# Mutating an antibody Fv against a bacterial DUF5615 protein

The site on this bacterial DUF5615 domain-containing protein poses a mixed chemical problem. Arginine-rich helices lie beside a β-strand and a nonpolar patch, so a binder must accommodate charge, backbone polar groups and hydrocarbon surface at once. All structures and binding effects described here were computed, and none should be taken as a laboratory result.

Target sequence: MFNHKIPALYLNENIPIRLVHILSLDGIEAVHTVEAGNRGVTDQFQLEYAVDRGCILVTHNRRDFRQLHAEWMQEGRSHYGILVMSHDEPENLAERIRRFFKDIYPTLTPPFCESPPA

Starting Fv: VH: QVQLVQSGAEVKETGESLNISCKVSGNFATASIISWVRQMPGNGLEWMGRIFIALLDTNYRPSFQGHVTISADKSTSTAYLQWRSLKASDTAMYYCARDKFDPGFFALDSSALDIWGQGTMVTVSS VL: EIVMTQSPLTLPVTPGAPASISCRSSQSPLDEDDSPDADWYLQKPGQSPQLLIYLTKFRDSGVPDRFSGSGSGTDFTLKISRVEAEDVGVYYCMQDDEDYDFGQGTRLEIK

Residues are numbered sequentially along each chain, without an antibody numbering scheme. Binder residues are labelled heavy-chain or light-chain, and unlabelled residues belong to the target. Each step was compared with the current lead, initially the starting Fv.

## 1. Heavy-chain Pro103Trp

Heavy-chain Pro103, in CDR-H3, rested against target Phe112. Its replacement by tryptophan was predicted to be severely damaging and was discarded. No reliable pose emerged, so the cause is uncertain, but the loop may have needed proline's rigidity or lacked room for an indole.

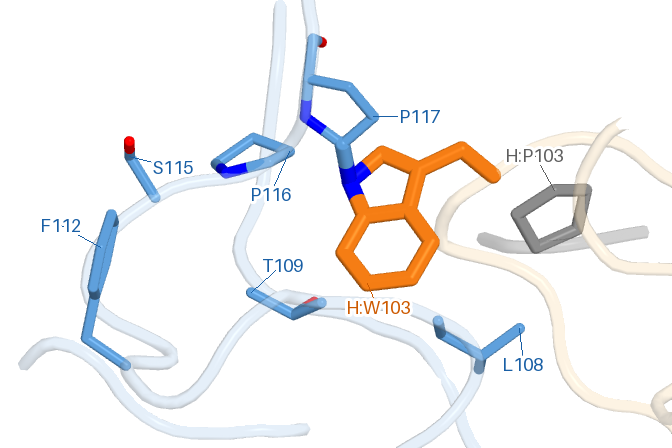
Heavy-chain Pro103Trp near target Leu108, Phe112 and Pro116, with the old side chain gray, the new one orange and target residues blue. The close-ups each come from a single predicted structure, whose polar contacts are dashed; some don't hold up in repeat predictions, and the text doesn't count them.

## 2. Heavy-chain Phe106Lys and light-chain Asp37Ser

Heavy-chain Phe106 paired its backbone with Ile82 and Val84 while its ring contacted Leu83, Phe100, Leu108 and Phe112. Light-chain Asp37, in CDR-L1, formed a salt bridge with Arg63. The calculation strongly disfavored the pair, leaving the lead unchanged. The pose was again unreliable. Placing a charge among nonpolar residues and removing a salt bridge could each have been costly.

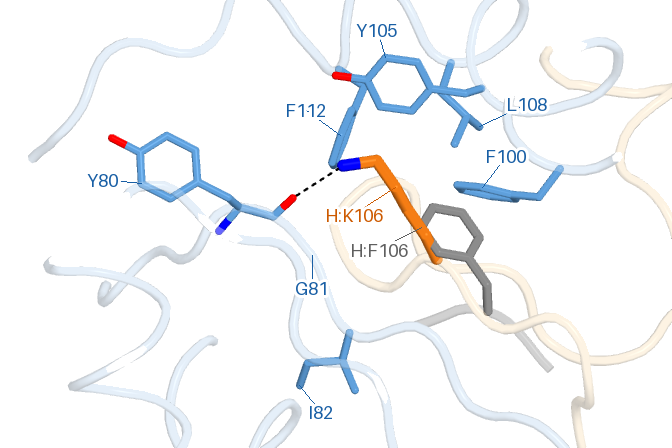
Heavy-chain Phe106Lys with target Ile82, Phe100, Leu108 and Phe112.

## 3. Heavy-chain Phe28Ile, Phe52Tyr and Gly104Leu

Heavy-chain Phe28 (CDR-H1) touched Thr107 and Leu108, heavy-chain Phe52 (CDR-H2) touched Ile104, and heavy-chain Gly104 hydrogen-bonded to the Ile82 backbone. These mutations were predicted to be tolerated, without advantage, and were not kept. The isoleucine and tyrosine largely withdrew from the target, while the leucine preserved the backbone bond and reached Met73 and His79. Gains and losses may have cancelled.

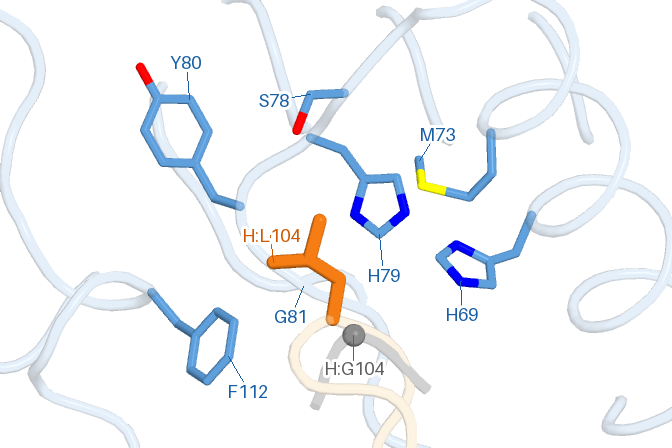
Heavy-chain Gly104Leu with target His69, Met73 and His79.

## 4. Heavy-chain Phe105Ile and Leu108Ser

In CDR-H3, heavy-chain Phe105 lay against Phe65, Arg66, His69, Ile82 and Val84. Heavy-chain Leu108 contacted Leu83, Met85, Arg96 and Phe100 and bonded to the Val84 backbone. The variant came out behind in the prediction and was dropped. The isoleucine missed Phe65, and the serine gave up both the packing and the backbone bond, suggesting that this stretch needed nonpolar bulk.

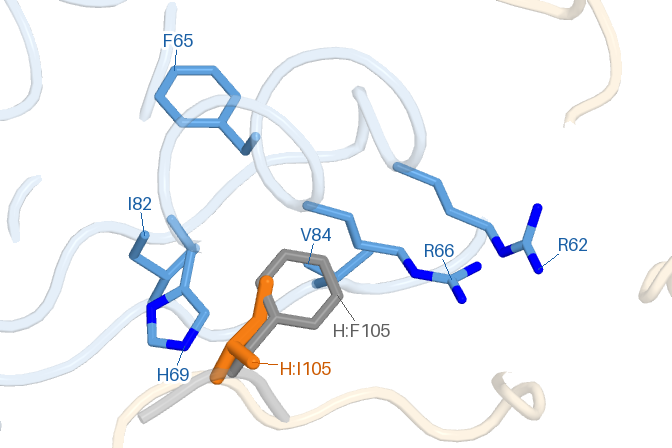
Heavy-chain Phe105Ile with target Phe65, Arg66, His69, Ile82 and Val84.

## 5. Light-chain Asp34Asn, Tyr54Gln and Phe58His

Light-chain Asp34 (CDR-L1) hydrogen-bonded to His87. Light-chain Tyr54, a framework residue, lay against and hydrogen-bonded to Arg66, and light-chain Phe58 (CDR-L2) covered Arg66 and Gln67. Together the mutations were predicted to impair binding, so the lead stood. The replacements only grazed the target, perhaps partly because smaller polar groups cover an arginine less well than broad aromatic rings.

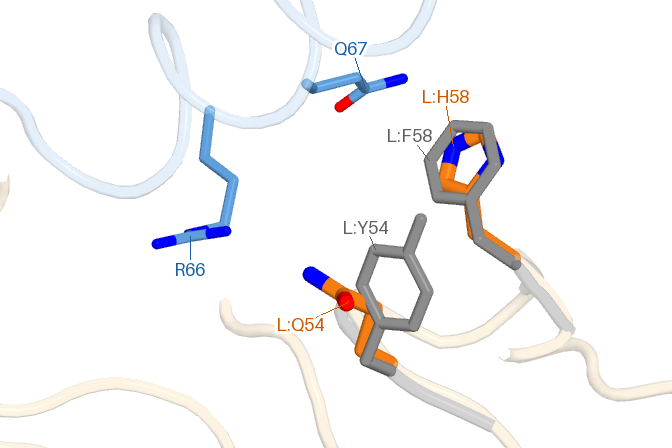
Light-chain Phe58His and Tyr54Gln near target Arg66 and Gln67, with the old binder superimposed on the new pose.

## 6. Heavy-chain Asp57Ser

Heavy-chain Asp57, in CDR-H2, formed a salt bridge with Arg99. Serine here was predicted to destabilize the complex and was not retained. Short and neutral, it made no persistent contact, which pointed to a useful role for the negative charge.

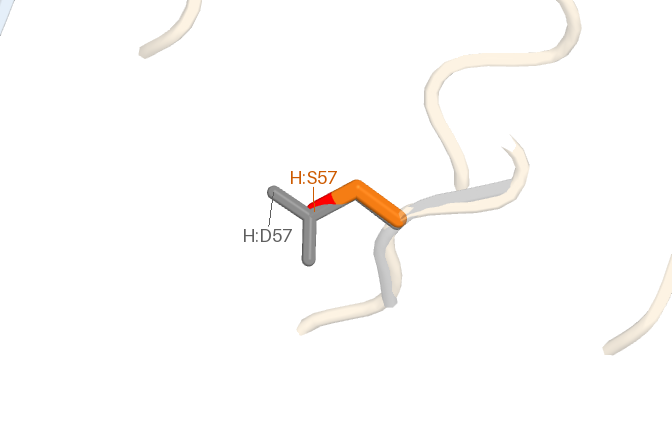
Heavy-chain Asp57Ser, with the old binder superimposed on the new pose and no target residue near enough to draw.

## 7. Light-chain Phe58Gln

This step changed only light-chain Phe58, the ring over Arg66 and Gln67. The calculation disfavored the mutation, and the phenylalanine stayed. Glutamine found no lasting partner. Like the histidine of step 5, it probably could not replace the ring's broad packing surface.

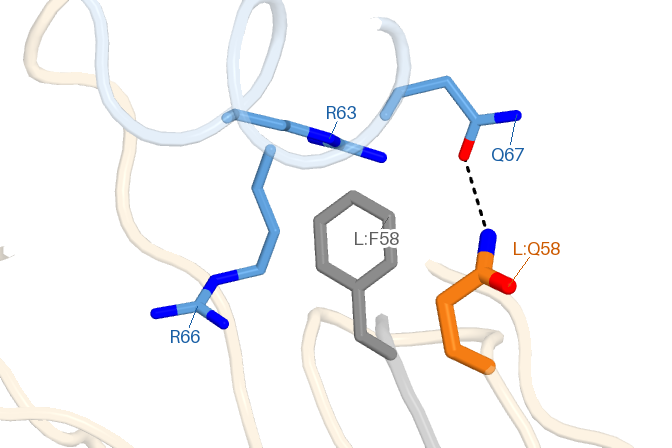
Light-chain Phe58Gln with target Arg63, Arg66 and Gln67.

## 8. Heavy-chain Phe52Leu and Asp57Leu

Leucines replaced heavy-chain Phe52, which touched Ile104, and heavy-chain Asp57, the partner of Arg99. This design came out behind in the prediction and was set aside. Neither leucine engaged the target steadily, and new salt bridges elsewhere, to Asp103 and Arg62, apparently did not compensate. The loss of the acid was a plausible contributor, as in step 6.

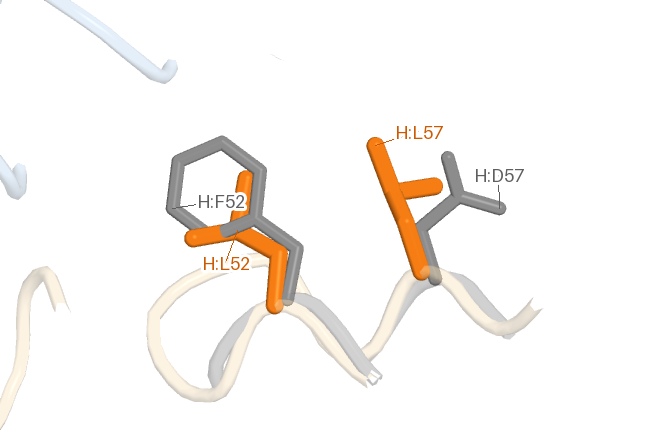
Heavy-chain Phe52Leu and Asp57Leu, with the old binder overlaid on the new pose and no target residue within drawing range.

## 9. Heavy-chain Phe106Ile, Ala107Thr and Ser111Asp

Within CDR-H3, heavy-chain Phe106 joined the Ile82–Val84 strand and the nonpolar patch, heavy-chain Ala107 brushed Val84, and heavy-chain Ser111 had no stable contact. The combination was predicted to improve binding and became the current lead. The isoleucine kept the backbone pairing and contact with Leu83 and Phe100, the threonine settled against Val84, and the aspartate formed a salt bridge with Arg66. Added packing and charge pairing may both have helped, although no mutation was isolated.

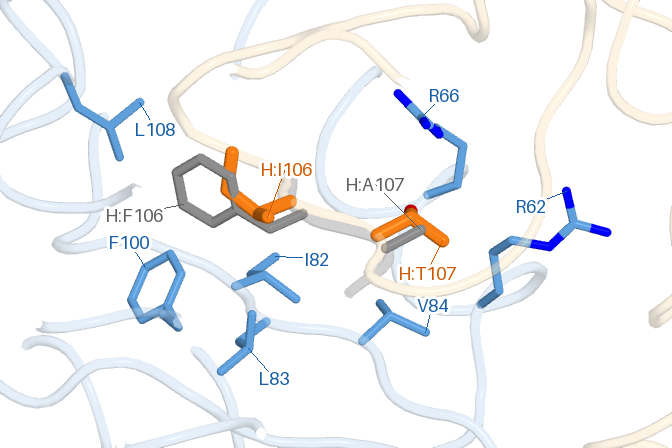
Heavy-chain Phe106Ile and Ala107Thr with target Ile82, Leu83, Val84 and Phe100.

## 10. Heavy-chain Asp102Thr, Pro103Ala and Phe105Ile

In the current lead, heavy-chain Asp102 hydrogen-bonded to His69, heavy-chain Pro103 touched Phe112, and heavy-chain Phe105 spanned Arg62, Phe65, Arg66, His69, Ile82 and Val84. These changes were predicted to be highly damaging and were abandoned. The threonine lost the hydrogen bond, the alanine moved toward His69 and Glu114, and the isoleucine lost Arg62, Phe65 and Val84. New contacts with Phe112 suggested a shifted loop, consistent with a shaping role for the proline.

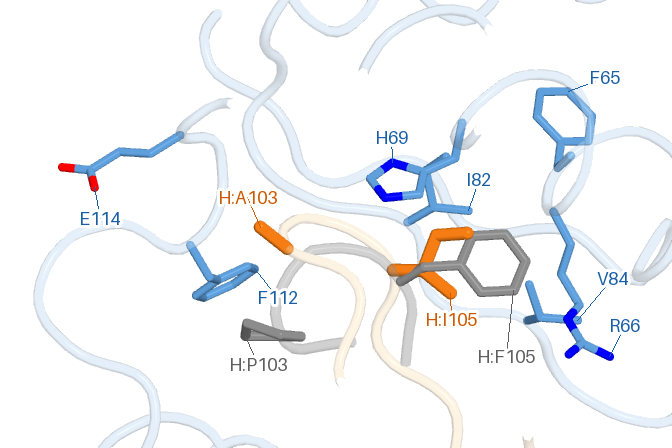
Heavy-chain Phe105Ile and Pro103Ala with target Phe65, His69, Phe112 and Glu114.

## 11. Heavy-chain Ala31Leu and Asp57Glu

Heavy-chain Ala31, in CDR-H1, scarcely reached Ile104, while heavy-chain Asp57 paired with Arg99. The calculation favored this variant, which took over as the lead. The leucine extended onto Ile104, Thr107 and Leu108, and the glutamate preserved the salt bridge. Heavy-chain Asp109 also recovered contacts with Ser86 and Arg96. Fuller nonpolar coverage with the charge conserved was a likely explanation, though the contributions were not separated.

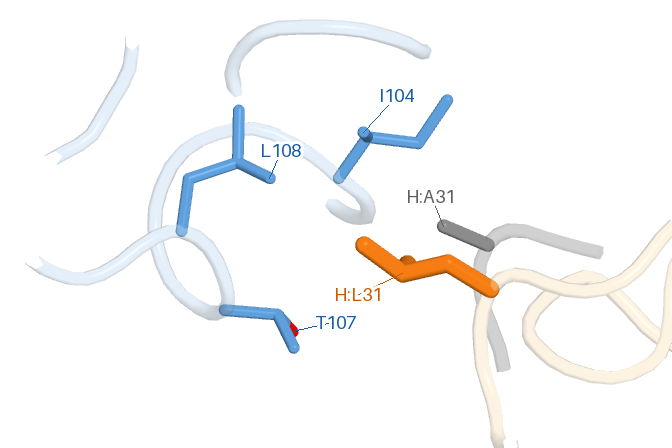
Heavy-chain Ala31Leu with target Ile104, Thr107 and Leu108.

## 12. Heavy-chain Leu55Tyr, Phe105Ile and Ser110Ile

Heavy-chain Leu55 (CDR-H2) lay on Arg99 and Asp103, heavy-chain Phe105 sat between helix and strand, and the heavy-chain Ser110 backbone bonded to Arg62. The set was predicted to destabilize the complex and was not adopted. The tyrosine added contact with Ile104, but heavy-chain Ile105 lost Arg62 and Phe65, heavy-chain Ile110 switched to Arg66, and heavy-chain Asp109 lost its salt bridge to Arg96. Repeated loss of Phe65 cast suspicion on heavy-chain Phe105Ile, which was never tested alone.

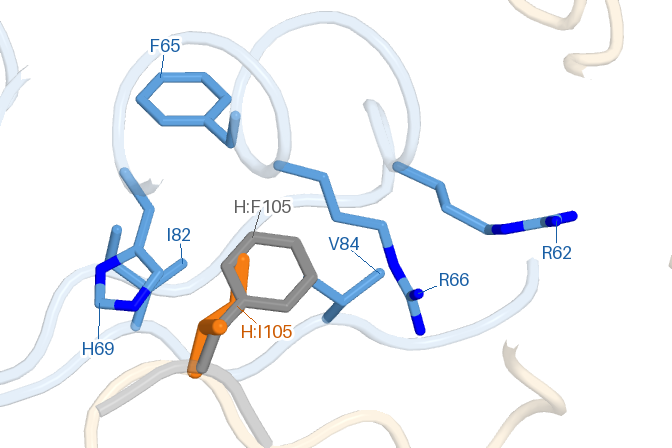
Heavy-chain Phe105Ile with target Arg62, Phe65, Arg66 and His69.

## 13. Heavy-chain Phe52Leu and Phe101Tyr with light-chain Asp34Tyr

Heavy-chain Phe52 contacted Ile104, heavy-chain Phe101 (CDR-H3) skimmed Leu108, and light-chain Asp34 hydrogen-bonded to His87. The prediction placed this variant behind the current lead, which was retained. The leucine lost contact, and the heavy-chain and light-chain tyrosines only brushed Cys113 and Arg63, respectively. Salt bridges appeared elsewhere as packing and hydrogen bonds disappeared, so the contacts did not single out a cause.

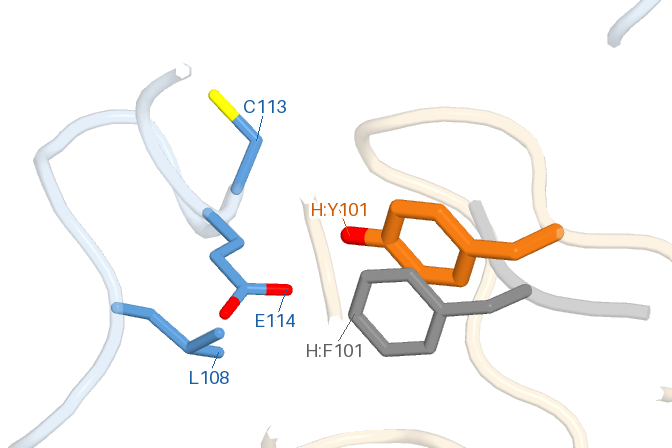
Heavy-chain Phe101Tyr with target Leu108, Cys113 and Glu114.

## 14. Light-chain Leu55Gln

Light-chain Leu55, in CDR-L2, lay against Arg62 and Arg66. Glutamine was predicted to be advantageous, and this variant became the lead. The new residue packed against Arg63 and hydrogen-bonded to the Arg63 backbone and to Arg66. An amide probably suited this polar surface because it offered hydrogen bonds that leucine's side chain could not.

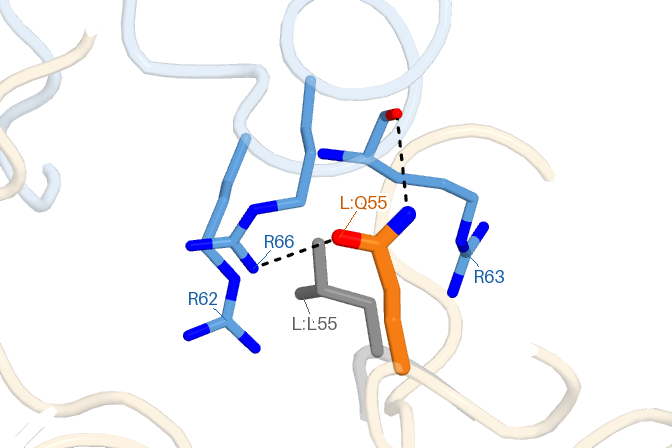
Light-chain Leu55Gln with target Arg62, Arg63 and Arg66.

## The resulting design and the site's preferences

The best design carried heavy-chain Ala31Leu, Asp57Glu, Phe106Ile, Ala107Thr and Ser111Asp, together with light-chain Leu55Gln. It came out far ahead of the starting Fv in the prediction, with a confidently modelled interface.

Final Fv: VH: QVQLVQSGAEVKETGESLNISCKVSGNFATLSIISWVRQMPGNGLEWMGRIFIALLETNYRPSFQGHVTISADKSTSTAYLQWRSLKASDTAMYYCARDKFDPGFITLDSDALDIWGQGTMVTVSS VL: EIVMTQSPLTLPVTPGAPASISCRSSQSPLDEDDSPDADWYLQKPGQSPQLLIYQTKFRDSGVPDRFSGSGSGTDFTLKISRVEAEDVGVYYCMQDDEDYDFGQGTRLEIK

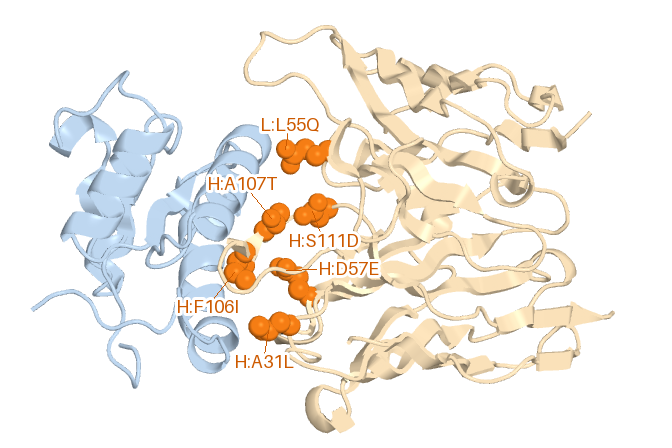
The whole final complex, with the target pale blue, the binder pale orange and side chains that differ from the start as orange spheres.

The predictions favored a CDR-H3 that paired its backbone with Ile82 and Val84 and presented substantial nonpolar side chains: phenylalanine at heavy-chain 105, isoleucine or phenylalanine at heavy-chain 106, and leucine at heavy-chain 108. The best design also covered Ile104 and Leu108 with heavy-chain Leu31.

Around this core, the calculations favored designs with acids facing the arginines: heavy-chain Asp111 toward Arg62 and Arg66, heavy-chain Asp109 toward Arg96, and light-chain Asp37 and Asp96 toward Arg63 and Arg62, respectively. An acid was also preferred at heavy-chain 57, although its salt bridge to Arg99 was not evident in the final model. Single mutations supported a hydrogen-bonding amide at light-chain 55 and phenylalanine at light-chain 58.

The predictions argued against replacing heavy-chain Pro103, neutralizing heavy-chain 57, or exchanging light-chain Phe58 for a polar residue. On evidence from combined mutations only, they also disfavored shrinking heavy-chain Phe105 and placing charged or small polar side chains at heavy-chain 106 and 108.